A binder for this site on a PilZ domain-containing protein from Chromatiales faces a mixed chemical problem. The target's strands present greasy side chains alongside charged ones, and its loops expose backbone groups that can bond to water. Covering such a surface means burying the hydrocarbon without stranding the polar atoms.

The target sequence: MHKRAYDRFSPPSTMEVVDKLSGSTLGVLINISKAGFMMLSEGNCPEAGDIHQVQLIDPDSGEPDVSVGATCLWNDEANARHSYWSGFQIIDISPEDQAKLDNYLQLLERSPQGNL

The starting design, a 94-residue minibinder: SEEEREFREDRRRLLEALRRAKETGDEEALEREIRSREFSYLVVAALLYPRRFGPVGERIRRAVLRLVEPGEPPSPEERKEAVEELREALEELQ

Structure prediction before any mutation:
């Protein structure tokens, strides 16, 4: 099995992946690293190679709120009912959003629940 | 609705499976059942809509995620911890 270049962390509360252009929620964030993230979606399956401008956000608190450009690397059928796992590589991030992402990852790393 | 009915059936069957795993100690067999779509309505609800489970919902989500997440499988110890957490959280939900 291929080892990841960066540790992945699961958010302690539900985070959403929102398409910035449409405002529609694409799915829920499952795990995240410095280089990418995994999403679970229902209804629509992202296609490998597609590029999305997305907002990663906790819908209740509004924080963190991180904007990235990401490309879908893979998808796979999930456990039922038109649901899909999908993996994304972060390919574009502003310095401001990079700082937000780095800070968020440090907070998750300090949590016993955050490193899977 | 049909989804609510399937969810309740999944929950009932999973509790039976958790009790069986507690008696036998076979968490690997339980993991295989959970990964196989046997409890698909519950699994998807836990991962997408944890608030439906009230205060224990994020505990259920984390435990389910550890057992079904694609990629590197859990170690035997991680599996045992996730199965124990899932059993405890679902029992508290009742």
């Amino acid at each position: 099995m291929h080892k990841r270049a960066y540790d992945r962390f699961s958010p302690p509360s539900t985070m959403e992946v929102v398409d910035k252009l449409s405002g529609s929620t694409l799915g829920v964030l499952i795990n995240i690293s410095k280089a990418g993230f995994m999403m679970l979606s229902e209804g629509n399956c992202p296609e490998a190679g597609d590029i999305h401008q997305v907002q990663l956000i906790d819908p209740d608190s509004g924080e963190p709120d991180v904007s990235v450009g990401a490309t879908c690397l893979w998808n796979d059928e999930a456990n039922a009912r038109h649901s899909y796992w999908s993996g994304f590589q972060i390919i574009d991030i502003s310095p401001e959003d990079q700082a937000k992402l780095d800070n968020y990852l440090q907070l998750l790393e300090r949590s016993p629940q955050g490193n899977l | 609705s049909e989804e609510e009915r399937e969810f309740r059936e999944d929950r009932r069957r999973l509790l039976e499976a958790l009790r069986r795993a507690k008696e036998t100690g076979d968490e690997e067999a339980l993991e295989r059942e959970i990964r196989s779509r046997e409890f698909s309505y519950l699994v998807v609800a836990a991962l997408l809509y944890p608030r439906r489970f009230g205060p224990v919902g994020e505990r259920i989500r984390r435990a389910v995620l550890r057992l079904v997440e694609p990629g590197e499988p859990p170690s035997p110890e991680e599996r045992k911890e996730a199965v124990e957490e899932l059993r405890e959280a679902l029992e508290e939900l009742q």

Every structure and outcome here comes from computation, and nothing has been measured at the bench. Each mutant is built on the best design so far, called the reference, and compared with it. Changes are always to the binder.

## Position 70

If Pro70→Leu is made, the binder is predicted to bind the target less well. Pro70 sits in a loop, resting against the target's Met38 and Trp85, and the mutant cannot be placed on the target with confidence. Leucine is also hydrophobic, so proline's compact ring or its restraint on the backbone may be what matters.

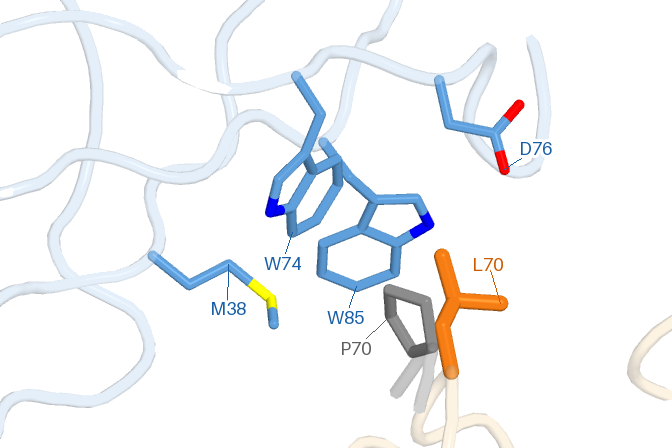
Pro70→Leu, overlaid on the earlier pose near target Met38 and Trp85, with the old side chain gray, the new one orange and target residues blue. Here and below, any dashes link polar atoms that lie close in one sampled model; the description keeps to bonds found in a majority of the models.

## Positions 40 and 51

For the binder carrying Ser40→Gly and Arg51→Lys, predicted association is strongly favored over the reference. Ser40, in helix 3, lies against the target's Ala80, whereas glycine only grazes Asn79 and Ala80. At loop position 51, lysine keeps arginine's salt bridge to target Asp60. Elsewhere, binder Arg62 gains a hydrogen bond to the backbone of target Pro12, and binder Tyr41 leaves target Arg81.

Removing a side chain may let the helix settle more comfortably, but neither change can be credited alone. Both enter the new reference.

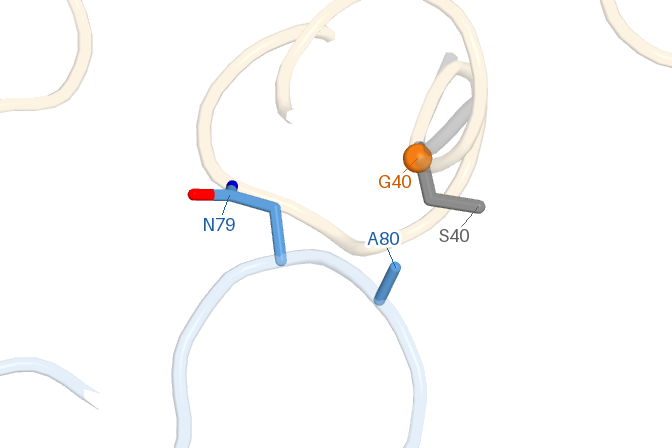
Ser40→Gly beside target Asn79 and Ala80.

## Position 61

With Arg61→Pro, the binder's computed affinity falls sharply. From helix 4, Arg61 hydrogen-bonds to the backbone of target Pro11 and Pro12, and no reliable pose emerges for the mutant. Proline cannot donate those bonds and tends to distort helices, so it may harm both contact and fold.

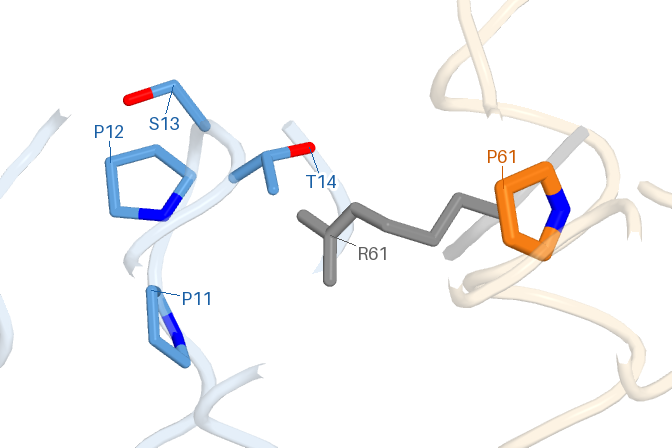
Arg61→Pro near target Pro11, Pro12, Ser13 and Thr14.

## Position 33

The interaction made by the Glu33→Arg mutant is predicted to gain strength over the reference. Neither side chain at this helix 2 position touches the target consistently, so contacts do not explain the gain. The charge reversal could act at a distance or within the binder itself. Arg33 is carried forward.

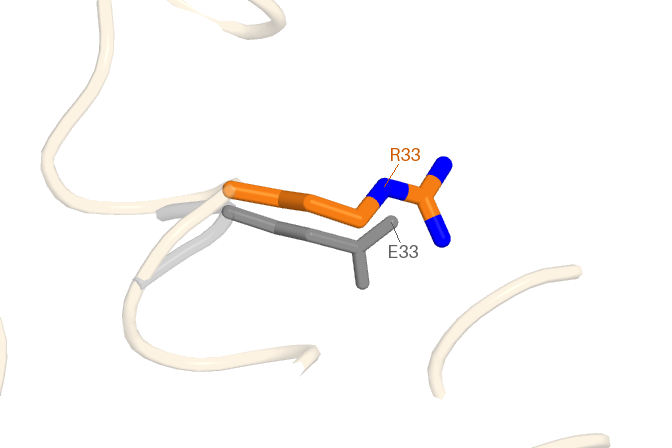
Glu33→Arg, with no target residue near enough to draw.

## Position 69

For predicted binding, Glu69→Asp is detrimental. Glu69, in a loop, hydrogen-bonds to target Asn31 while lying against Ile30. Aspartate keeps the bond but loses the packing. Since the charge is the same, glutamate's extra methylene seems to be the useful part.

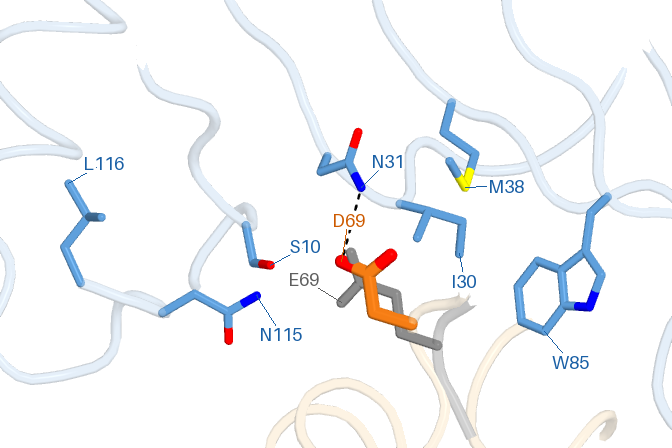
Glu69→Asp near target Ile30 and Asn31.

## Positions 49 and 58

Judged against the reference, the mutant with Tyr49→Pro and Glu58→Arg has a far looser modelled hold. Binder Tyr49, in a loop, hydrogen-bonds to target Glu42. Binder Glu58, in helix 4, rests on target Ser13 and bonds to Thr14, including its backbone.

The mutant's placement is uncertain. Proline lacks tyrosine's hydroxyl, and arginine swaps a hydrogen-bond acceptor for a donor, so either change could be responsible.

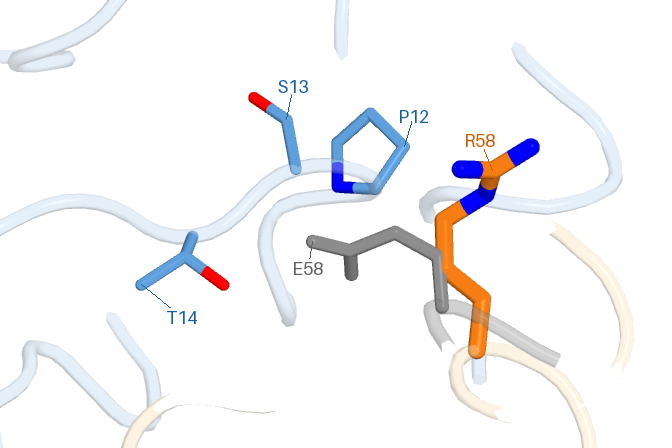
Glu58→Arg near target Pro12, Ser13 and Thr14.

## Position 35

If Arg35→Tyr is made, the binder is expected to bind much more weakly. Arg35, in helix 2, makes a backbone hydrogen bond with target Asn79, while tyrosine has no lasting contact. Binder Ser36 also loses its backbone bond to Asn79, although binder Arg37 picks up bonds to the backbone of target Glu77 and Ala78. The aromatic ring may shift this whole stretch, showing how a side chain could matter even to a backbone contact.

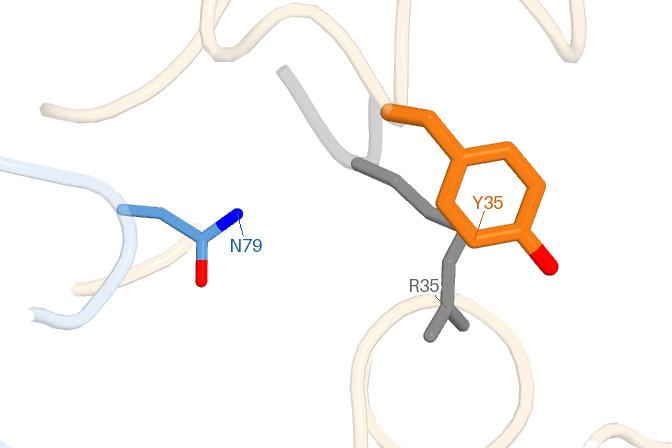
Arg35→Tyr beside target Asn79.

## Position 40

For the binder carrying Gly40→Asn, modelled association is heavily disfavored relative to the reference. Where glycine hardly meets the target, asparagine presses on Asn79 and Ala80 and bonds to the Asn79 backbone. Binder Tyr49 also comes to rest on target Glu42.

Yet binder Arg35 and Ser36 lose their backbone bonds to Asn79, and binder Val44 loses target Ser83. The larger side chain probably acts as a wedge, making its own contacts at its neighbors' expense.

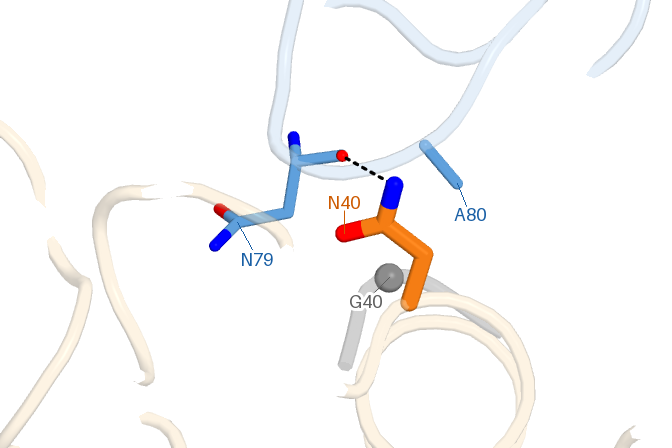
Gly40→Asn beside target Asn79 and Ala80.

## Positions 62 and 70

Where Arg62→Glu and Pro70→Ser are made, predicted affinity drops steeply. Arg62, in helix 4, bonds to the backbone of target Pro12 and leans on Gln113, while Pro70 covers target Met38 and Trp85. The mutant has no well-defined position on the target.

Glutamate cannot normally donate a bond to a carbonyl, and serine offers little hydrophobic surface. The result agrees with the earlier loss at Pro70, but the two effects cannot be separated.

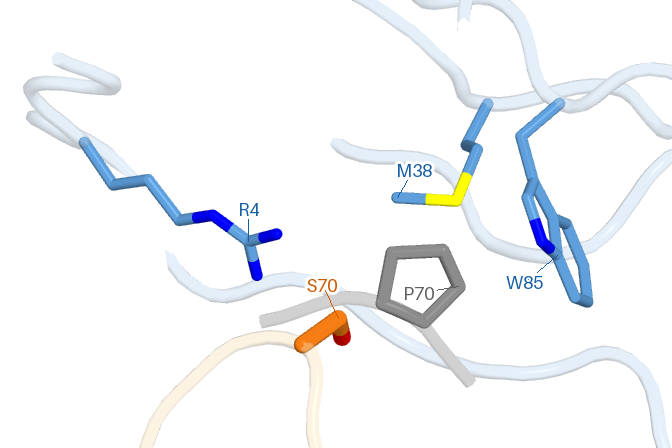
Pro70→Ser, overlaid on the earlier pose near target Met38 and Trp85.

## Position 37

The Arg37→His mutant's computed interaction loses strength against the reference. From its loop, Arg37 lies along target Glu77 and Asn79 and forms a salt bridge with Glu77. Histidine still touches Asn79 and bonds to the backbone of target Ala78, but the salt bridge disappears. A shorter, mostly neutral side chain appears to be a poor match for that acid.

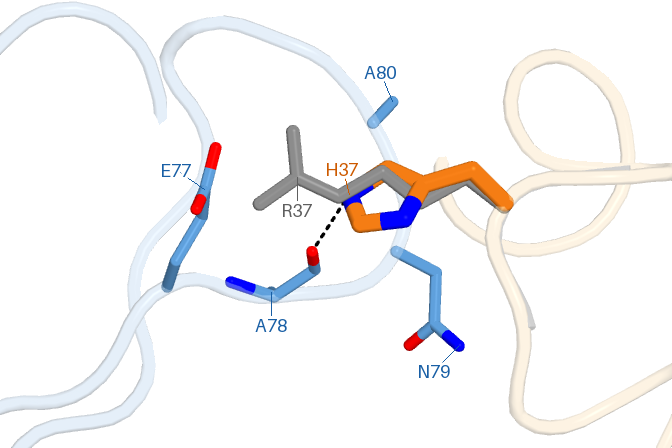
Arg37→His near target Glu77, Ala78 and Asn79.

## Position 65

Leu65→Phe is predicted to be highly detrimental to binding. Leu65, in helix 4, sits on target Ile30. Phenylalanine keeps that contact and reaches target Ser10, but binder Glu69 comes away from Ile30. The rigid ring may be too bulky to share this patch.

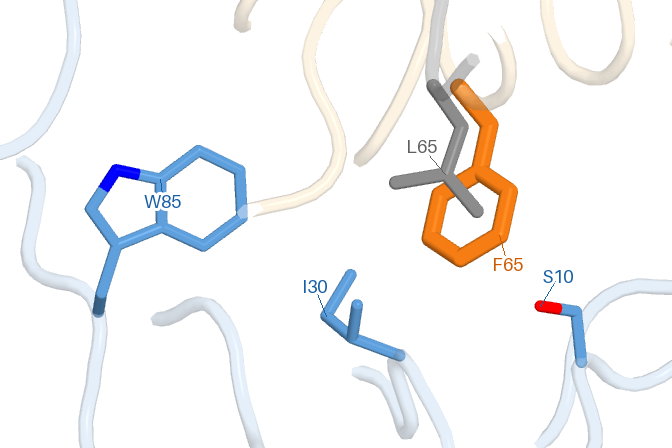
Leu65→Phe near target Ser10, Ile30 and Trp85.

## Position 68

Against the reference, the Val68→Thr mutant's predicted hold is looser. Val68, in helix 4, packs against target Trp85. Threonine only brushes Trp85 and Asn79, and binder Glu69 again loses target Ile30. The two side chains have nearly the same shape, which suggests that a hydroxyl suits this spot less well than a methyl.

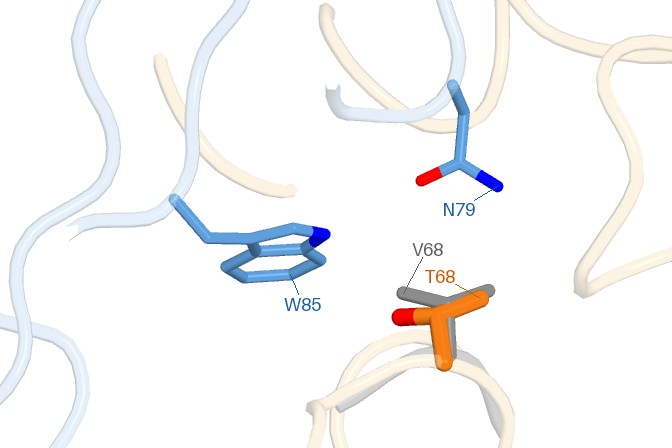
Val68→Thr near target Asn79 and Trp85.

## Positions 50 and 61

If Pro50→Ala and Arg61→Gln are made, predicted binding becomes much poorer. Binder Pro50, in a loop, lightly touches target Thr14, and Arg61 bonds to the backbone of target Pro11. No trustworthy arrangement is found for the mutant.

Glutamine suits a helix, but lacks arginine's reach and charge. That could explain the loss, as could a floppier loop without Pro50.

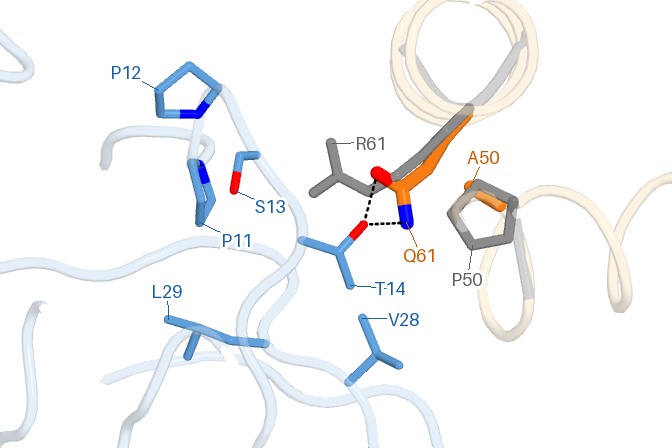
Pro50→Ala and Arg61→Gln near target Pro11, Pro12, Ser13 and Thr14.

## Position 44

For the binder carrying Val44→His, computed association is disfavored relative to the reference. Val44, in helix 3, nestles against target Asn79, Ala80 and Ser83. Histidine keeps Ala80 but trades the others for packing and a hydrogen bond at target Glu42.

The effects spread. Binder Tyr49 gains packing on Glu42 and binder Val68 on Asn79, while binder Ser36 loses its bond to Asn79 and binder Arg61 switches from the backbone of target Pro11 to that of Leu29. The larger ring seems to nudge the binder into a less favorable seat.

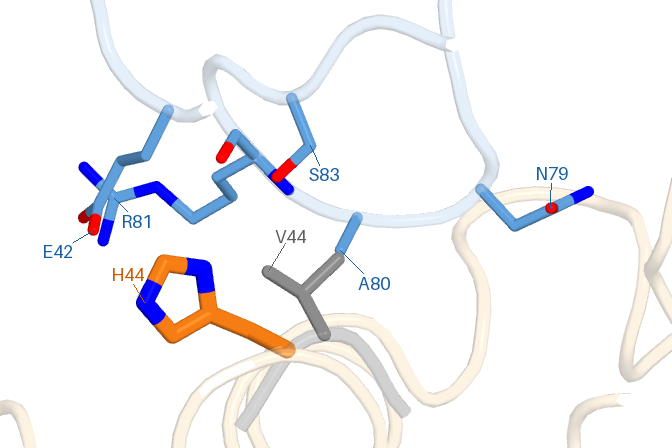
Val44→His near target Glu42, Asn79, Ala80 and Ser83.

## Position 11

With Arg11→Gln, the binder's predicted affinity climbs. This helix 1 position has no persistent target contact before or after. Binder Arg62 gains packing on target Pro12 and binder Ser36 loses its backbone bond to target Asn79, but these shifts offer no clear explanation. Because this change removes positive charge and Glu33→Arg adds it, net charge alone cannot explain both. Gln11 joins the reference.

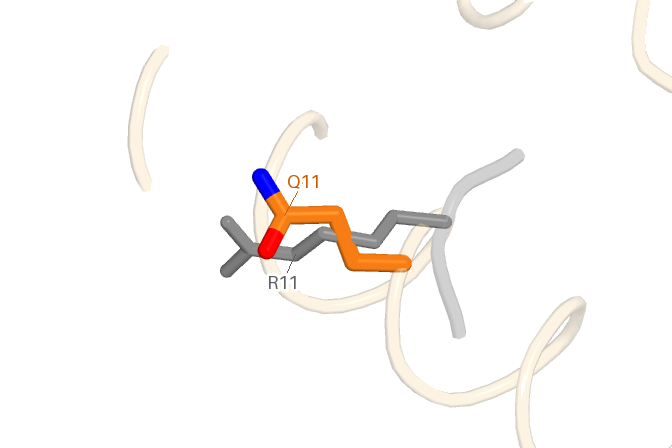
Arg11→Gln, with no target residue within drawing range.

## Positions 51 and 65

The interaction made by the mutant with Lys51→Tyr and Leu65→Ser is predicted to lose a great deal of strength. Lys51 pairs with target Asp60 and Leu65 covers target Ile30, and the mutant's pose is too uncertain to interpret. Tyrosine cannot form the salt bridge, and serine is small and polar for a hydrophobic partner. Either loss, or both, could matter.

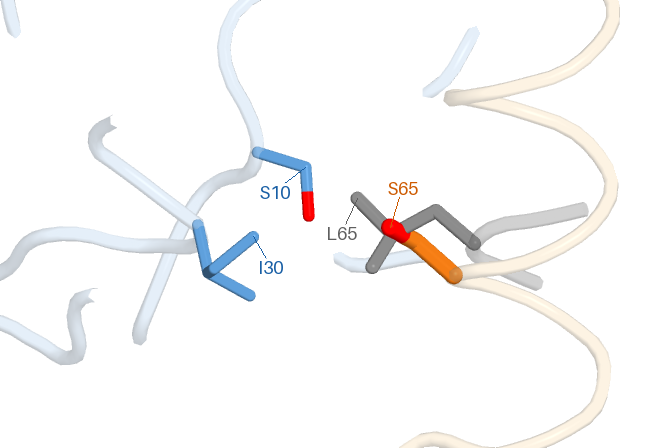
Leu65→Ser, overlaid on the earlier pose near target Ser10 and Ile30.

## What the target asks for

The best design carries Arg11→Gln, Glu33→Arg, Ser40→Gly and Arg51→Lys. It is predicted to bind far better than the start, with a confidently modelled interface.

Its sequence: SEEEREFREDQRRLLEALRRAKETGDEEALERRIRSREFGYLVVAALLYPKRFGPVGERIRRAVLRLVEPGEPPSPEERKEAVEELREALEELQ

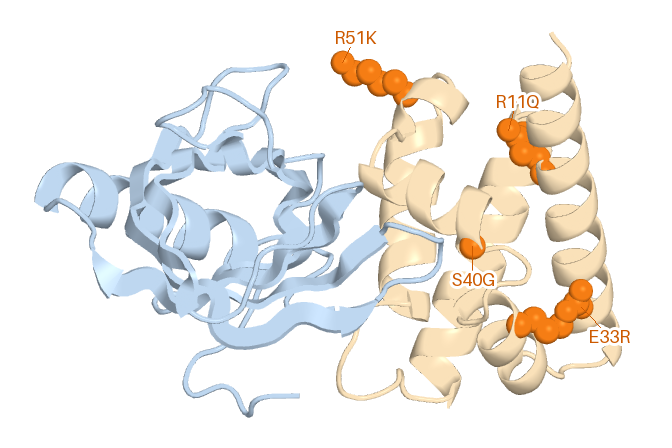
The final complex, with the target pale blue, the binder pale orange and side chains that differ from the start as orange spheres.

The predictions favor modestly sized hydrophobic side chains over the target's strands: binder Leu65 on Ile30, Val68 on Trp85, and Pro70 on Met38 and Trp85. Binder Leu47 and Leu48 extend this cover over target Val28 and Leu40, though neither is varied here. Against the target's Asn79–Ala80 loop, the predictions favor small residues, with glycine at binder position 40 and valine at 44, and Arg35 keeping its backbone bond nearby.

The polar contacts appear to need the right reach and charge. Binder Arg37 meets target Glu77, binder Glu69 spans Ile30 and Asn31, and binder Arg61 bonds to the backbone of Pro11 and Pro12. Binder Lys51 with target Asp60, Tyr49 with Glu42, Glu58 with Thr14 and Arg62 with Pro12 complete the network, although their evidence comes only from paired changes. Away from the interface, Gln11 and Arg33 are favored for reasons that remain unclear.

The predictions disfavor added bulk at binder positions 40, 44 and 65, tyrosine at 35, a hydroxyl at 68, shorter side chains at 37 and 69, proline at 61, and leucine in place of Pro70. On this surface, a new contact is worth judging by what it displaces.